# Editing a minibinder against a cold shock domain

The target is a cold shock domain-containing protein from Campylobacterales.

Target sequence: MTGQVIAFDNETNEGWILGKNNKKYSFHIGEWLSECKIVVGQKIYYEIEEDEARNIQVYKAIFSFRVDVCVVE

Starting binder sequence: MSARARQLFRQLRKARREYHRLFPKGEPEGALIEAFLALRDLKRELRGSSAQAQLKFRKYRDGIIDMVRKRDPQAGEDLEAAVAAA

Backbone model:
Amino acid sequence: MTGQVIAFDNETNEGWILGKNNKKYSFHIGEWLSECKIVVGQKIYYEIEEDEARNIQVYKAIFSFRVDVCVVE
Amino acid sequence: MSARARQLFRQLRKARREYHRLFPKGEPEGALIEAFLALRDLKRELRGSSAQAQLKFRKYRDGIIDMVRKRDPQAGEDLEAAVAAA
């Protein structure tokens, strides 16, 4: 599934994404499987498990140039 | 990723949620122990696993230690040391 990051809380290390289905899913930083920084607006691919986002990867930016398209890493 | 690893990640996520819930009530110790046990068992289960599974473990481990440390610095240091020694 594809979507984008809408928030991240550094106190809990949890964030939220908005899917293309207009539904919001939470995730823990452990599901962020990219070396890119977590930034609001980052386009992602993810899976849904137990109503949460799992196995999150940066989408399309990585397809072109994996590390070079990450926001300043 | 094996069925056992998926079960252990479920245990870890539950323990993390319980720690967050119980810390303001002054009763976090049981959840902290459960988080440690899940991290210990995941470390052993994921030995020799794929790079992606190893990355997932490290990010969960570090994120949970960070959350604990921000609430109770000594408990965070103890958890980090215990997982490293396991």

All structures and binding effects described here are computed, not measured.

## Helix 3 and its target partners

Step 1 changes lysine 59 to arginine in the binder's helix 3. Set against the starting design, the variant is predicted to bind better. Both residues rest on target Gly30 and hydrogen bond to the backbone of target Trp32 and Ser34. Packing against Trp32 is lost, as is that of binder Arg16 against target His28, so the gain may lie in hydrogen bond geometry: arginine's broad guanidinium group is well suited to bridging backbone carbonyls. This variant becomes the template, the best design so far, which receives each new edit until a better variant replaces it.

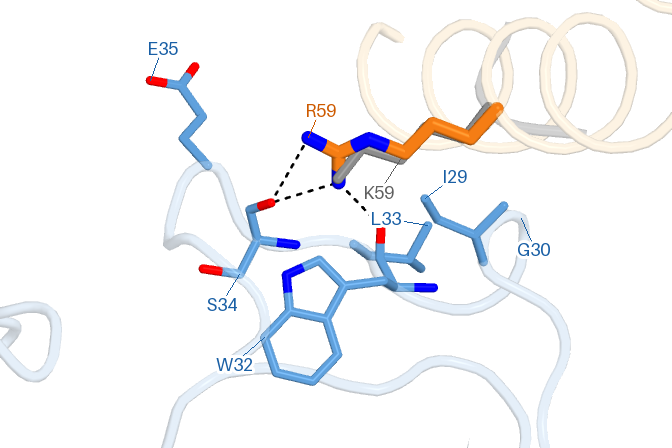
Binder lysine 59 (gray) to arginine (orange), with target residues including Gly30, Trp32 and Ser34 in blue. Here and below, any dashes link polar atoms that lie close in one sampled model; some don't hold up in repeat predictions, and the text doesn't count them.

Step 2 combines lysine 56 to arginine with aspartate 66 to leucine. The pair appears to impair predicted binding severely. In the template, Lys56 forms a salt bridge with target Glu31, lies against Leu33 and hydrogen bonds to Asn55, while binder Asp66 hydrogen bonds to target Asn13. Leucine's side chain cannot make that last bond, but the variant has no reliable placement on the target, and neither edit can be blamed alone.

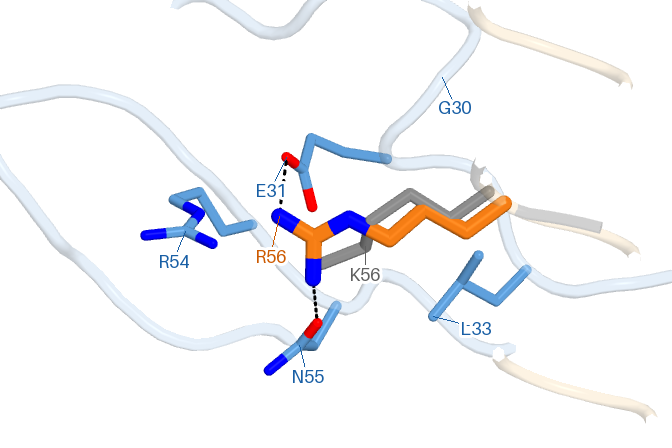
Lysine 56 to arginine, near target Glu31, Leu33 and Asn55.

Step 3 changes tyrosine 60 to glutamine, and the model suggests that this leaves affinity far lower than before. Binder Tyr60 lies across target His28, Gly30 and Glu31 and hydrogen bonds to Glu31. Glutamine can also donate hydrogen bonds, but probably cannot replace the ring's broad surface. Where this variant would sit is uncertain.

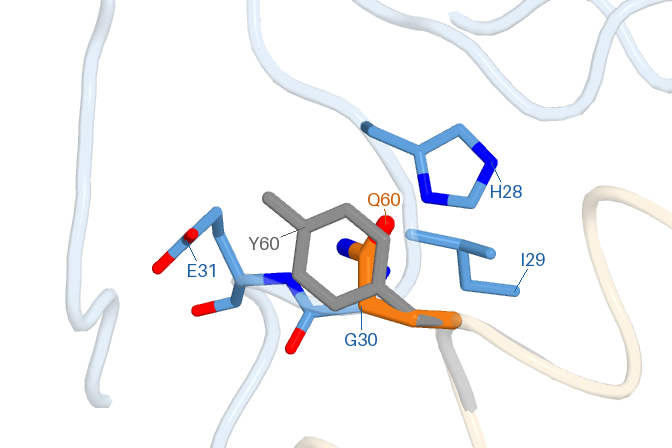
Tyrosine 60 to glutamine, overlaid on the template's pose beside target His28, Gly30 and Glu31.

Step 4 pairs isoleucine 64 to threonine with glutamate 77 to serine. Compared with the template, the variant has far inferior computed binding. Binder Ile64 only grazes target His28, and binder Glu77, in helix 4, makes no lasting target contact. These contacts do not explain why no dependable complex emerges, although both new residues favor helices less and might unsettle the binder's fold.

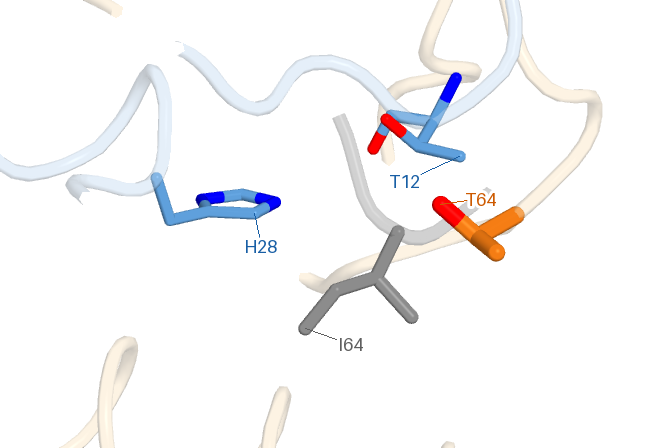
Isoleucine 64 to threonine, overlaid on the template's pose near target Thr12 and His28.

In step 5, leucine 55 to lysine appears to weaken modelled binding greatly. Binder Leu55 makes a hydrophobic contact with target Leu33, which binder Gln52 and Lys56 also touch. A charged group probably suits this partly covered spot poorly, though the variant cannot be positioned well enough to tell.

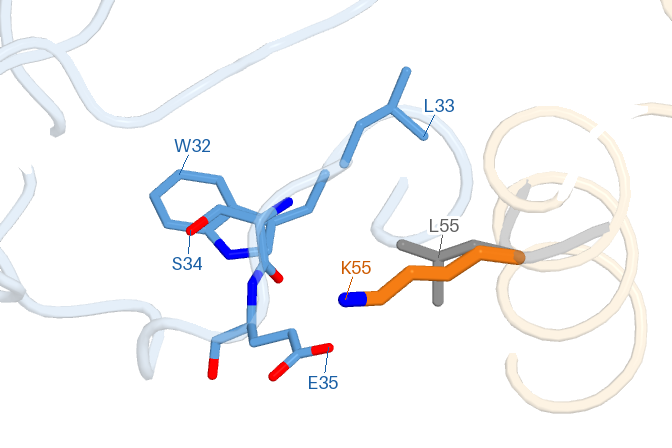
Leucine 55 to lysine, overlaid on the template's pose near target Trp32, Leu33 and Ser34.

## Helix 1 and the middle of helix 3

Step 6 changes glutamate 18 to arginine in helix 1, and the model puts affinity higher than before. Neither residue holds a contact with the target. Elsewhere, binder Arg16 regains its packing against target His28, while binder Arg10 and Arg13 lose their contacts with target Glu50. The added positive charge may complement this glutamate-rich target from a distance, or the helix may settle differently. Arg18 joins Arg59 in the template.

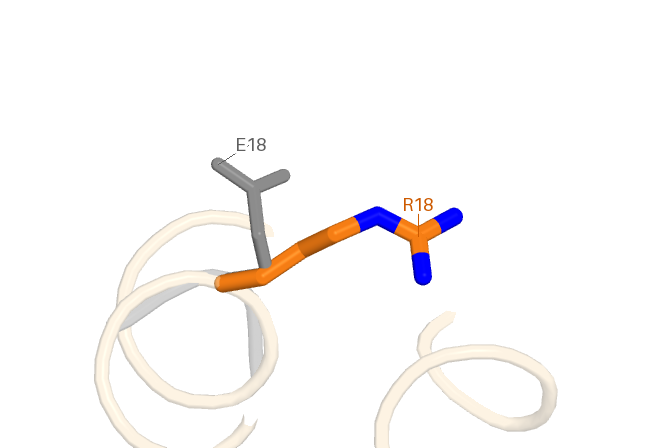
Glutamate 18 to arginine, with no target residue close enough to draw.

Step 7 returns arginine 59 to lysine. Set against the template, the variant proves inferior in predicted binding. Lysine keeps the contact with target Gly30 and the hydrogen bonds to the backbone of Trp32 and Ser34, so the partners alone do not explain the difference. The preference for arginine nevertheless agrees with step 1, and Arg59 stays.

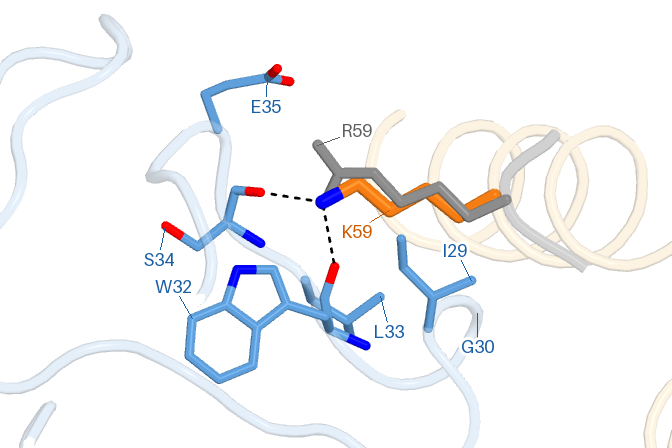
Arginine 59 to lysine, near target Gly30, Trp32 and Ser34.

Step 8 repeats tyrosine 60 to glutamine, now with Arg18 present, and it appears to impair computed binding sharply. The ring that covers target His28, Gly30 and Glu31 is removed, and again no trustworthy pose results. The gain from helix 1 evidently cannot compensate.

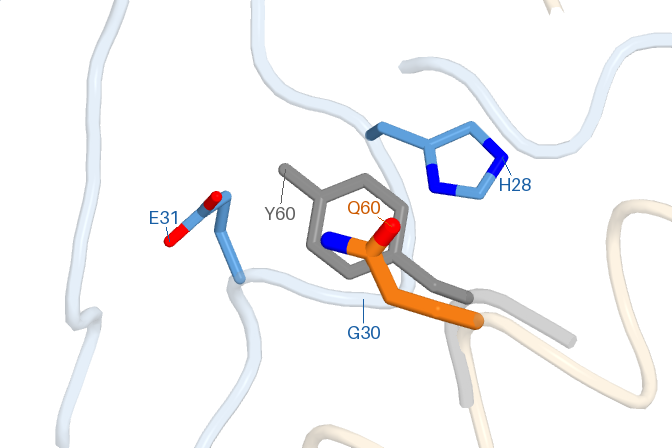
Tyrosine 60 to glutamine, beside target His28, Gly30 and Glu31.

Step 9 changes arginine 13 to tryptophan, which the model suggests leaves affinity much lower. In this template, Arg13 forms a salt bridge with target Glu31 and lies against target Arg54 despite their like charges. Tryptophan trades these for packing and a hydrogen bond with target Glu52. Binder Arg10 gains a salt bridge with target Glu50, but binder Arg59 loses its packing against target Gly30, suggesting that the bulky ring disturbs the seating of helix 3.

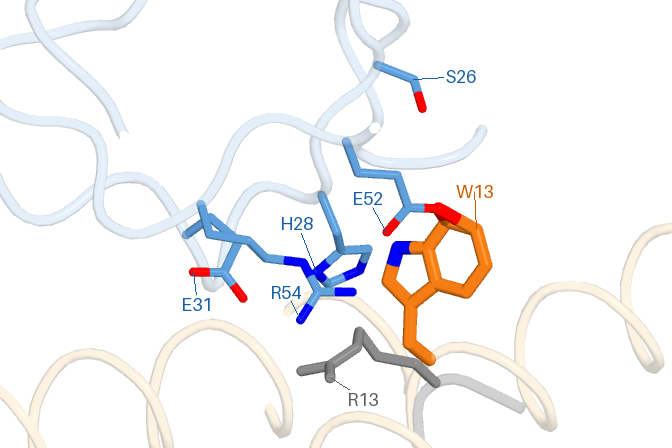
Arginine 13 to tryptophan, near target Glu31, Glu52 and Arg54.

Step 10 changes lysine 56 to aspartate, and the variant's predicted binding is far inferior to the template's. The edit puts a negative charge where lysine pairs with target Glu31, and shortens the chain that reaches Leu33 and Asn55. Repulsion and lost reach are plausible causes, although there is no reliable pose to confirm them.

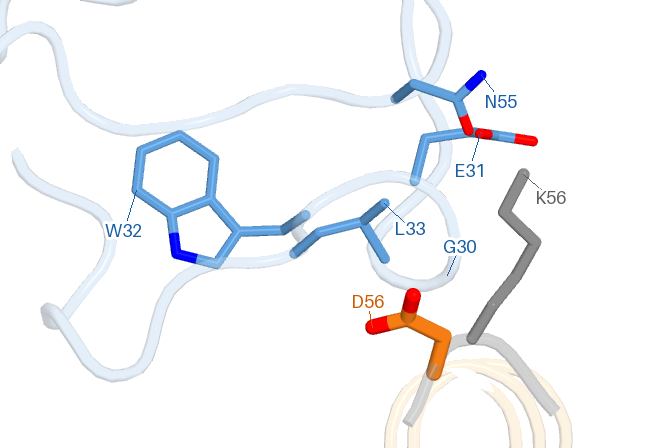
Lysine 56 to aspartate, overlaid on the template's pose near target Glu31, Leu33 and Asn55.

Step 11 combines lysine 14 to alanine with isoleucine 64 to asparagine. Together they appear to improve predicted binding. Binder position 14 has no persistent target contact before or after, and Asn64 brushes target His28 just as isoleucine does. The new contact lies elsewhere, between binder Met67 and target Thr12, so the benefit may be indirect and cannot be assigned to either edit. Since asparagine is also a poor helix former, helix preference at position 64 alone is unlikely to explain step 4. Both edits enter the template.

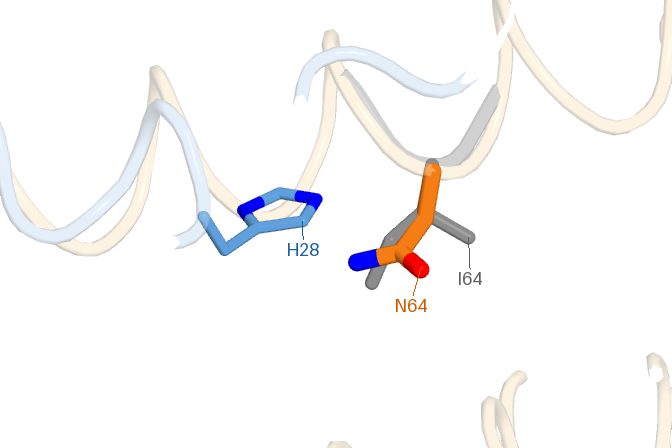
Isoleucine 64 to asparagine, beside target His28.

## Helix 3 around target Asn13 and Gly30

Step 12 changes glycine 63 to histidine, and the model indicates far lower affinity. The backbone of binder Gly63 hydrogen bonds to target Asn13. Having no side chain, glycine lets the helix approach closely, and a histidine ring probably obstructs that approach. The variant finds no convincing position on the target.

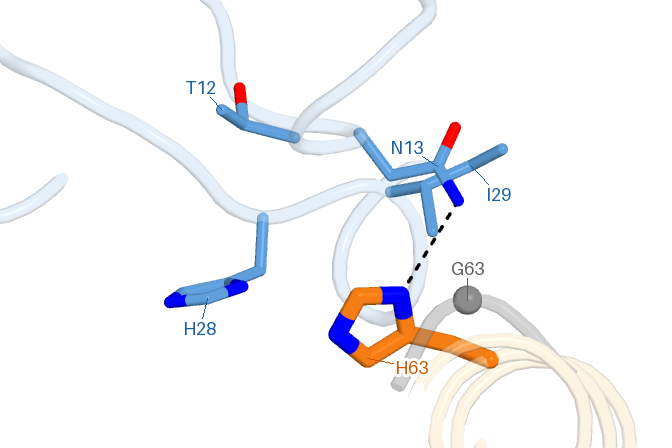
Glycine 63 to histidine, near target Thr12, Asn13 and His28.

Step 13 pairs glycine 63 to leucine with methionine 67 to tyrosine. Against the template, computed binding is found to be far inferior. The edits enlarge the binder residues facing target Asn13 and Thr12, and the bound arrangement becomes uncertain. Crowding at position 63 would fit step 12, but Tyr67 may also contribute.

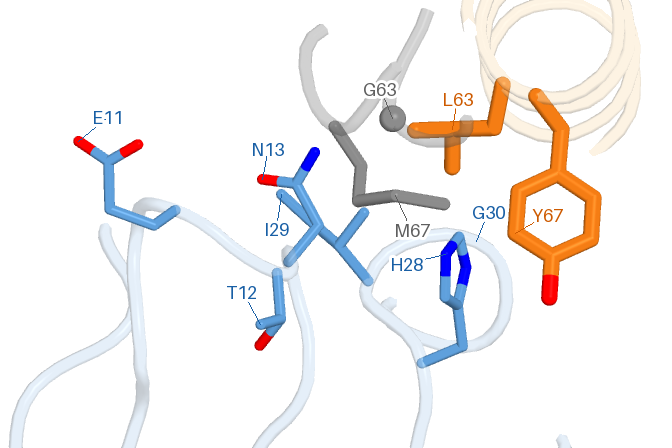
Glycine 63 to leucine and methionine 67 to tyrosine, near target Thr12, Asn13 and His28.

In step 14, aspartate 66 to methionine appears to impair modelled binding heavily. The hydrogen bond to target Asn13 gives way to a glancing touch, and binder Met67 loses its contact with target Thr12. New salt bridges, from binder Arg13 to target Glu49 and binder Arg17 to target Glu52, do not make up the loss. The amide of Asn13 seems to need a good hydrogen bond acceptor here, which would also fit the leucine in step 2.

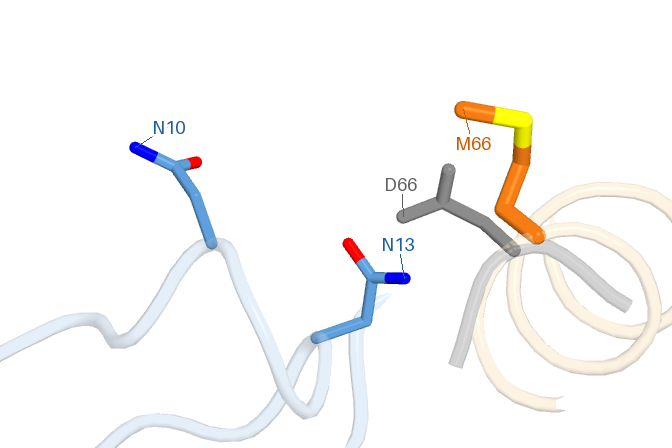
Aspartate 66 to methionine, near target Asn10 and Asn13.

Step 15 changes tyrosine 60 to histidine, leaving expected affinity much lower than before. Histidine is aromatic but shorter, and may be unable to cover target His28 and Gly30 while reaching Glu31. No dependable pose is obtained, so a ring alone seems insufficient.

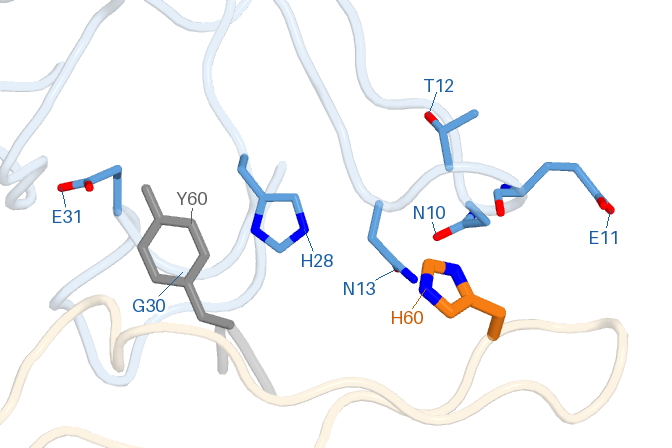
Tyrosine 60 to histidine, overlaid on the template's pose near target His28, Gly30 and Glu31.

Step 16 combines arginine 59 to glutamine with aspartate 78 to arginine. Set beside the template, the variant is far inferior in predicted binding. Binder Asp78, in helix 4, has no regular target partner, whereas Arg59 bonds to the backbone of target Trp32 and Ser34. The shorter, neutral glutamine is therefore the likelier cause, but the edits are not tested separately and the variant's placement is unresolved.

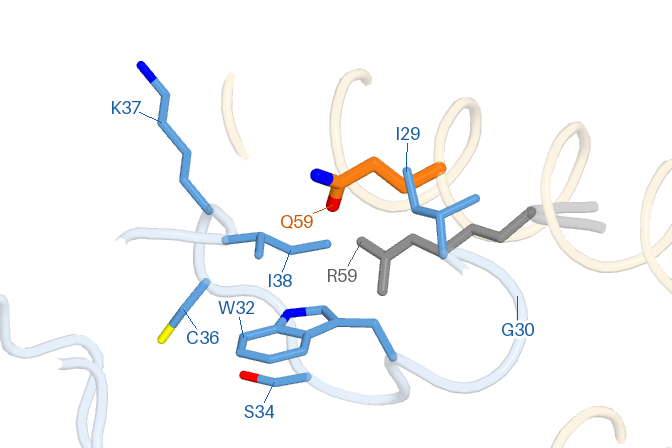
Arginine 59 to glutamine, near target Gly30, Trp32 and Ser34.

In step 17, tyrosine 60 to glutamate appears to reduce computed binding drastically. The edit removes the ring and brings a negative charge toward target Glu31, and no credible complex results. Glutamine, histidine and glutamate all lack tyrosine's combination of a broad ring and a far-reaching hydroxyl, which may explain their shared outcome.

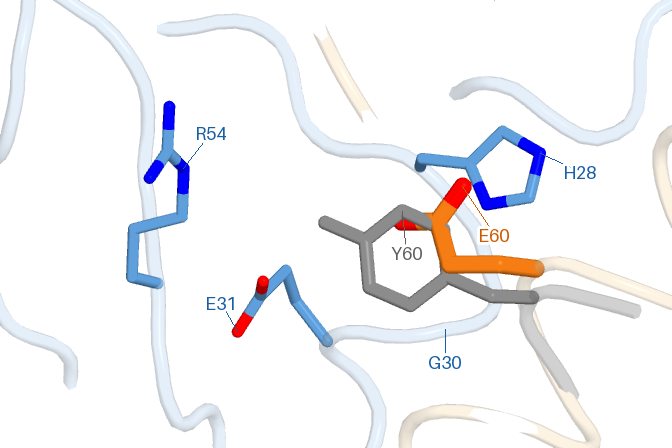
Tyrosine 60 to glutamate, overlaid on the template's pose near target His28, Glu31 and Arg54.

## Helices 1 and 2

Step 18 changes alanine 38 to isoleucine in helix 2, and the model suggests lower affinity. Neither residue engages the target steadily. Salt bridges appear from binder Arg10 to target Glu49, and from binder Arg13 and Arg17 to target Glu52, so the contacts do not explain the decline. The larger side chain may alter how the binder's helices fit together.

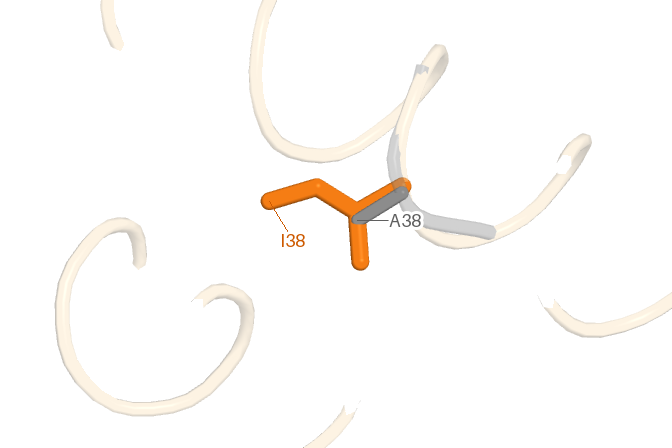
Alanine 38 to isoleucine, with no target residue close enough to draw.

Step 19 changes arginine 13 to glutamate. Compared with the template, the variant has inferior predicted binding. Binder Arg13 here lies against target Arg54, while Glu13 instead touches target His28 and sits near the negative Glu52. Although binder Arg17 gains a salt bridge with Glu52, the edit exchanges one like-charge neighbor for another and gives up the Arg54 packing, which may account for the loss.

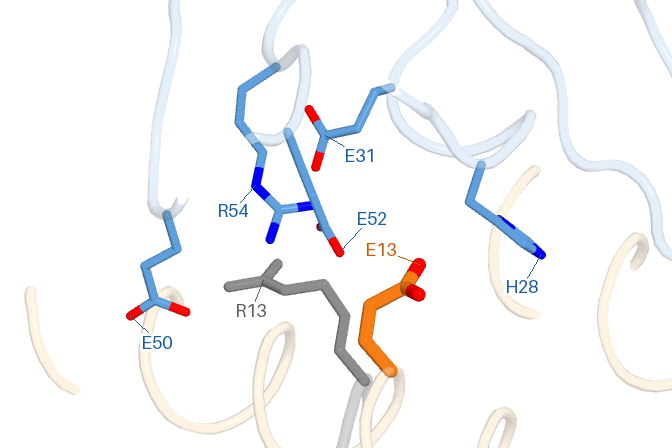
Arginine 13 to glutamate, near target His28, Glu52 and Arg54.

## The whole interface

The best design is the template from step 11, which carries lysine 14 to alanine, glutamate 18 to arginine, lysine 59 to arginine and isoleucine 64 to asparagine. It is predicted to bind far better than the starting design, and its interface is modelled with confidence.

Final binder sequence: MSARARQLFRQLRAARRRYHRLFPKGEPEGALIEAFLALRDLKRELRGSSAQAQLKFRRYRDGNIDMVRKRDPQAGEDLEAAVAAA

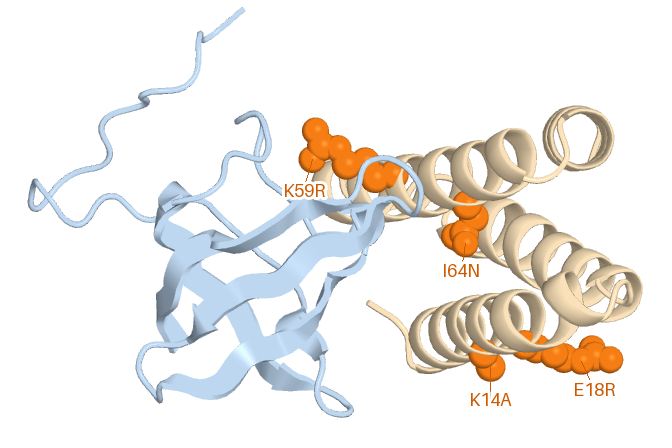
The final complex, with the target in pale blue, the binder in pale orange and side chains that differ from the start as orange spheres.

The predictions favor an interface carried by the binder's helix 3. They call for hydrophobic Leu55 against target Leu33, positive Lys56 beside target Glu31, Arg59 on the backbone of target Trp32 and Ser34, and Tyr60 across target His28, Gly30 and Glu31. Facing target Asn13, they prefer tiny Gly63 and the hydrogen bond acceptor Asp66, with binder Met67 resting on target Thr12.

In helix 1, the favored binder keeps Arg13 against target Arg54 and Arg16 paired with target Glu14, and has arginine rather than glutamate at position 18, outside direct contact. The predictions argue against replacing Tyr60, adding bulk at binder position 63, or placing lysine at 55, an acid at 13 or 56, tryptophan at 13 or a hydrophobic residue at 66. Extra salt bridges from helix 1 do not appear to compensate when the contacts of helix 3 are disturbed.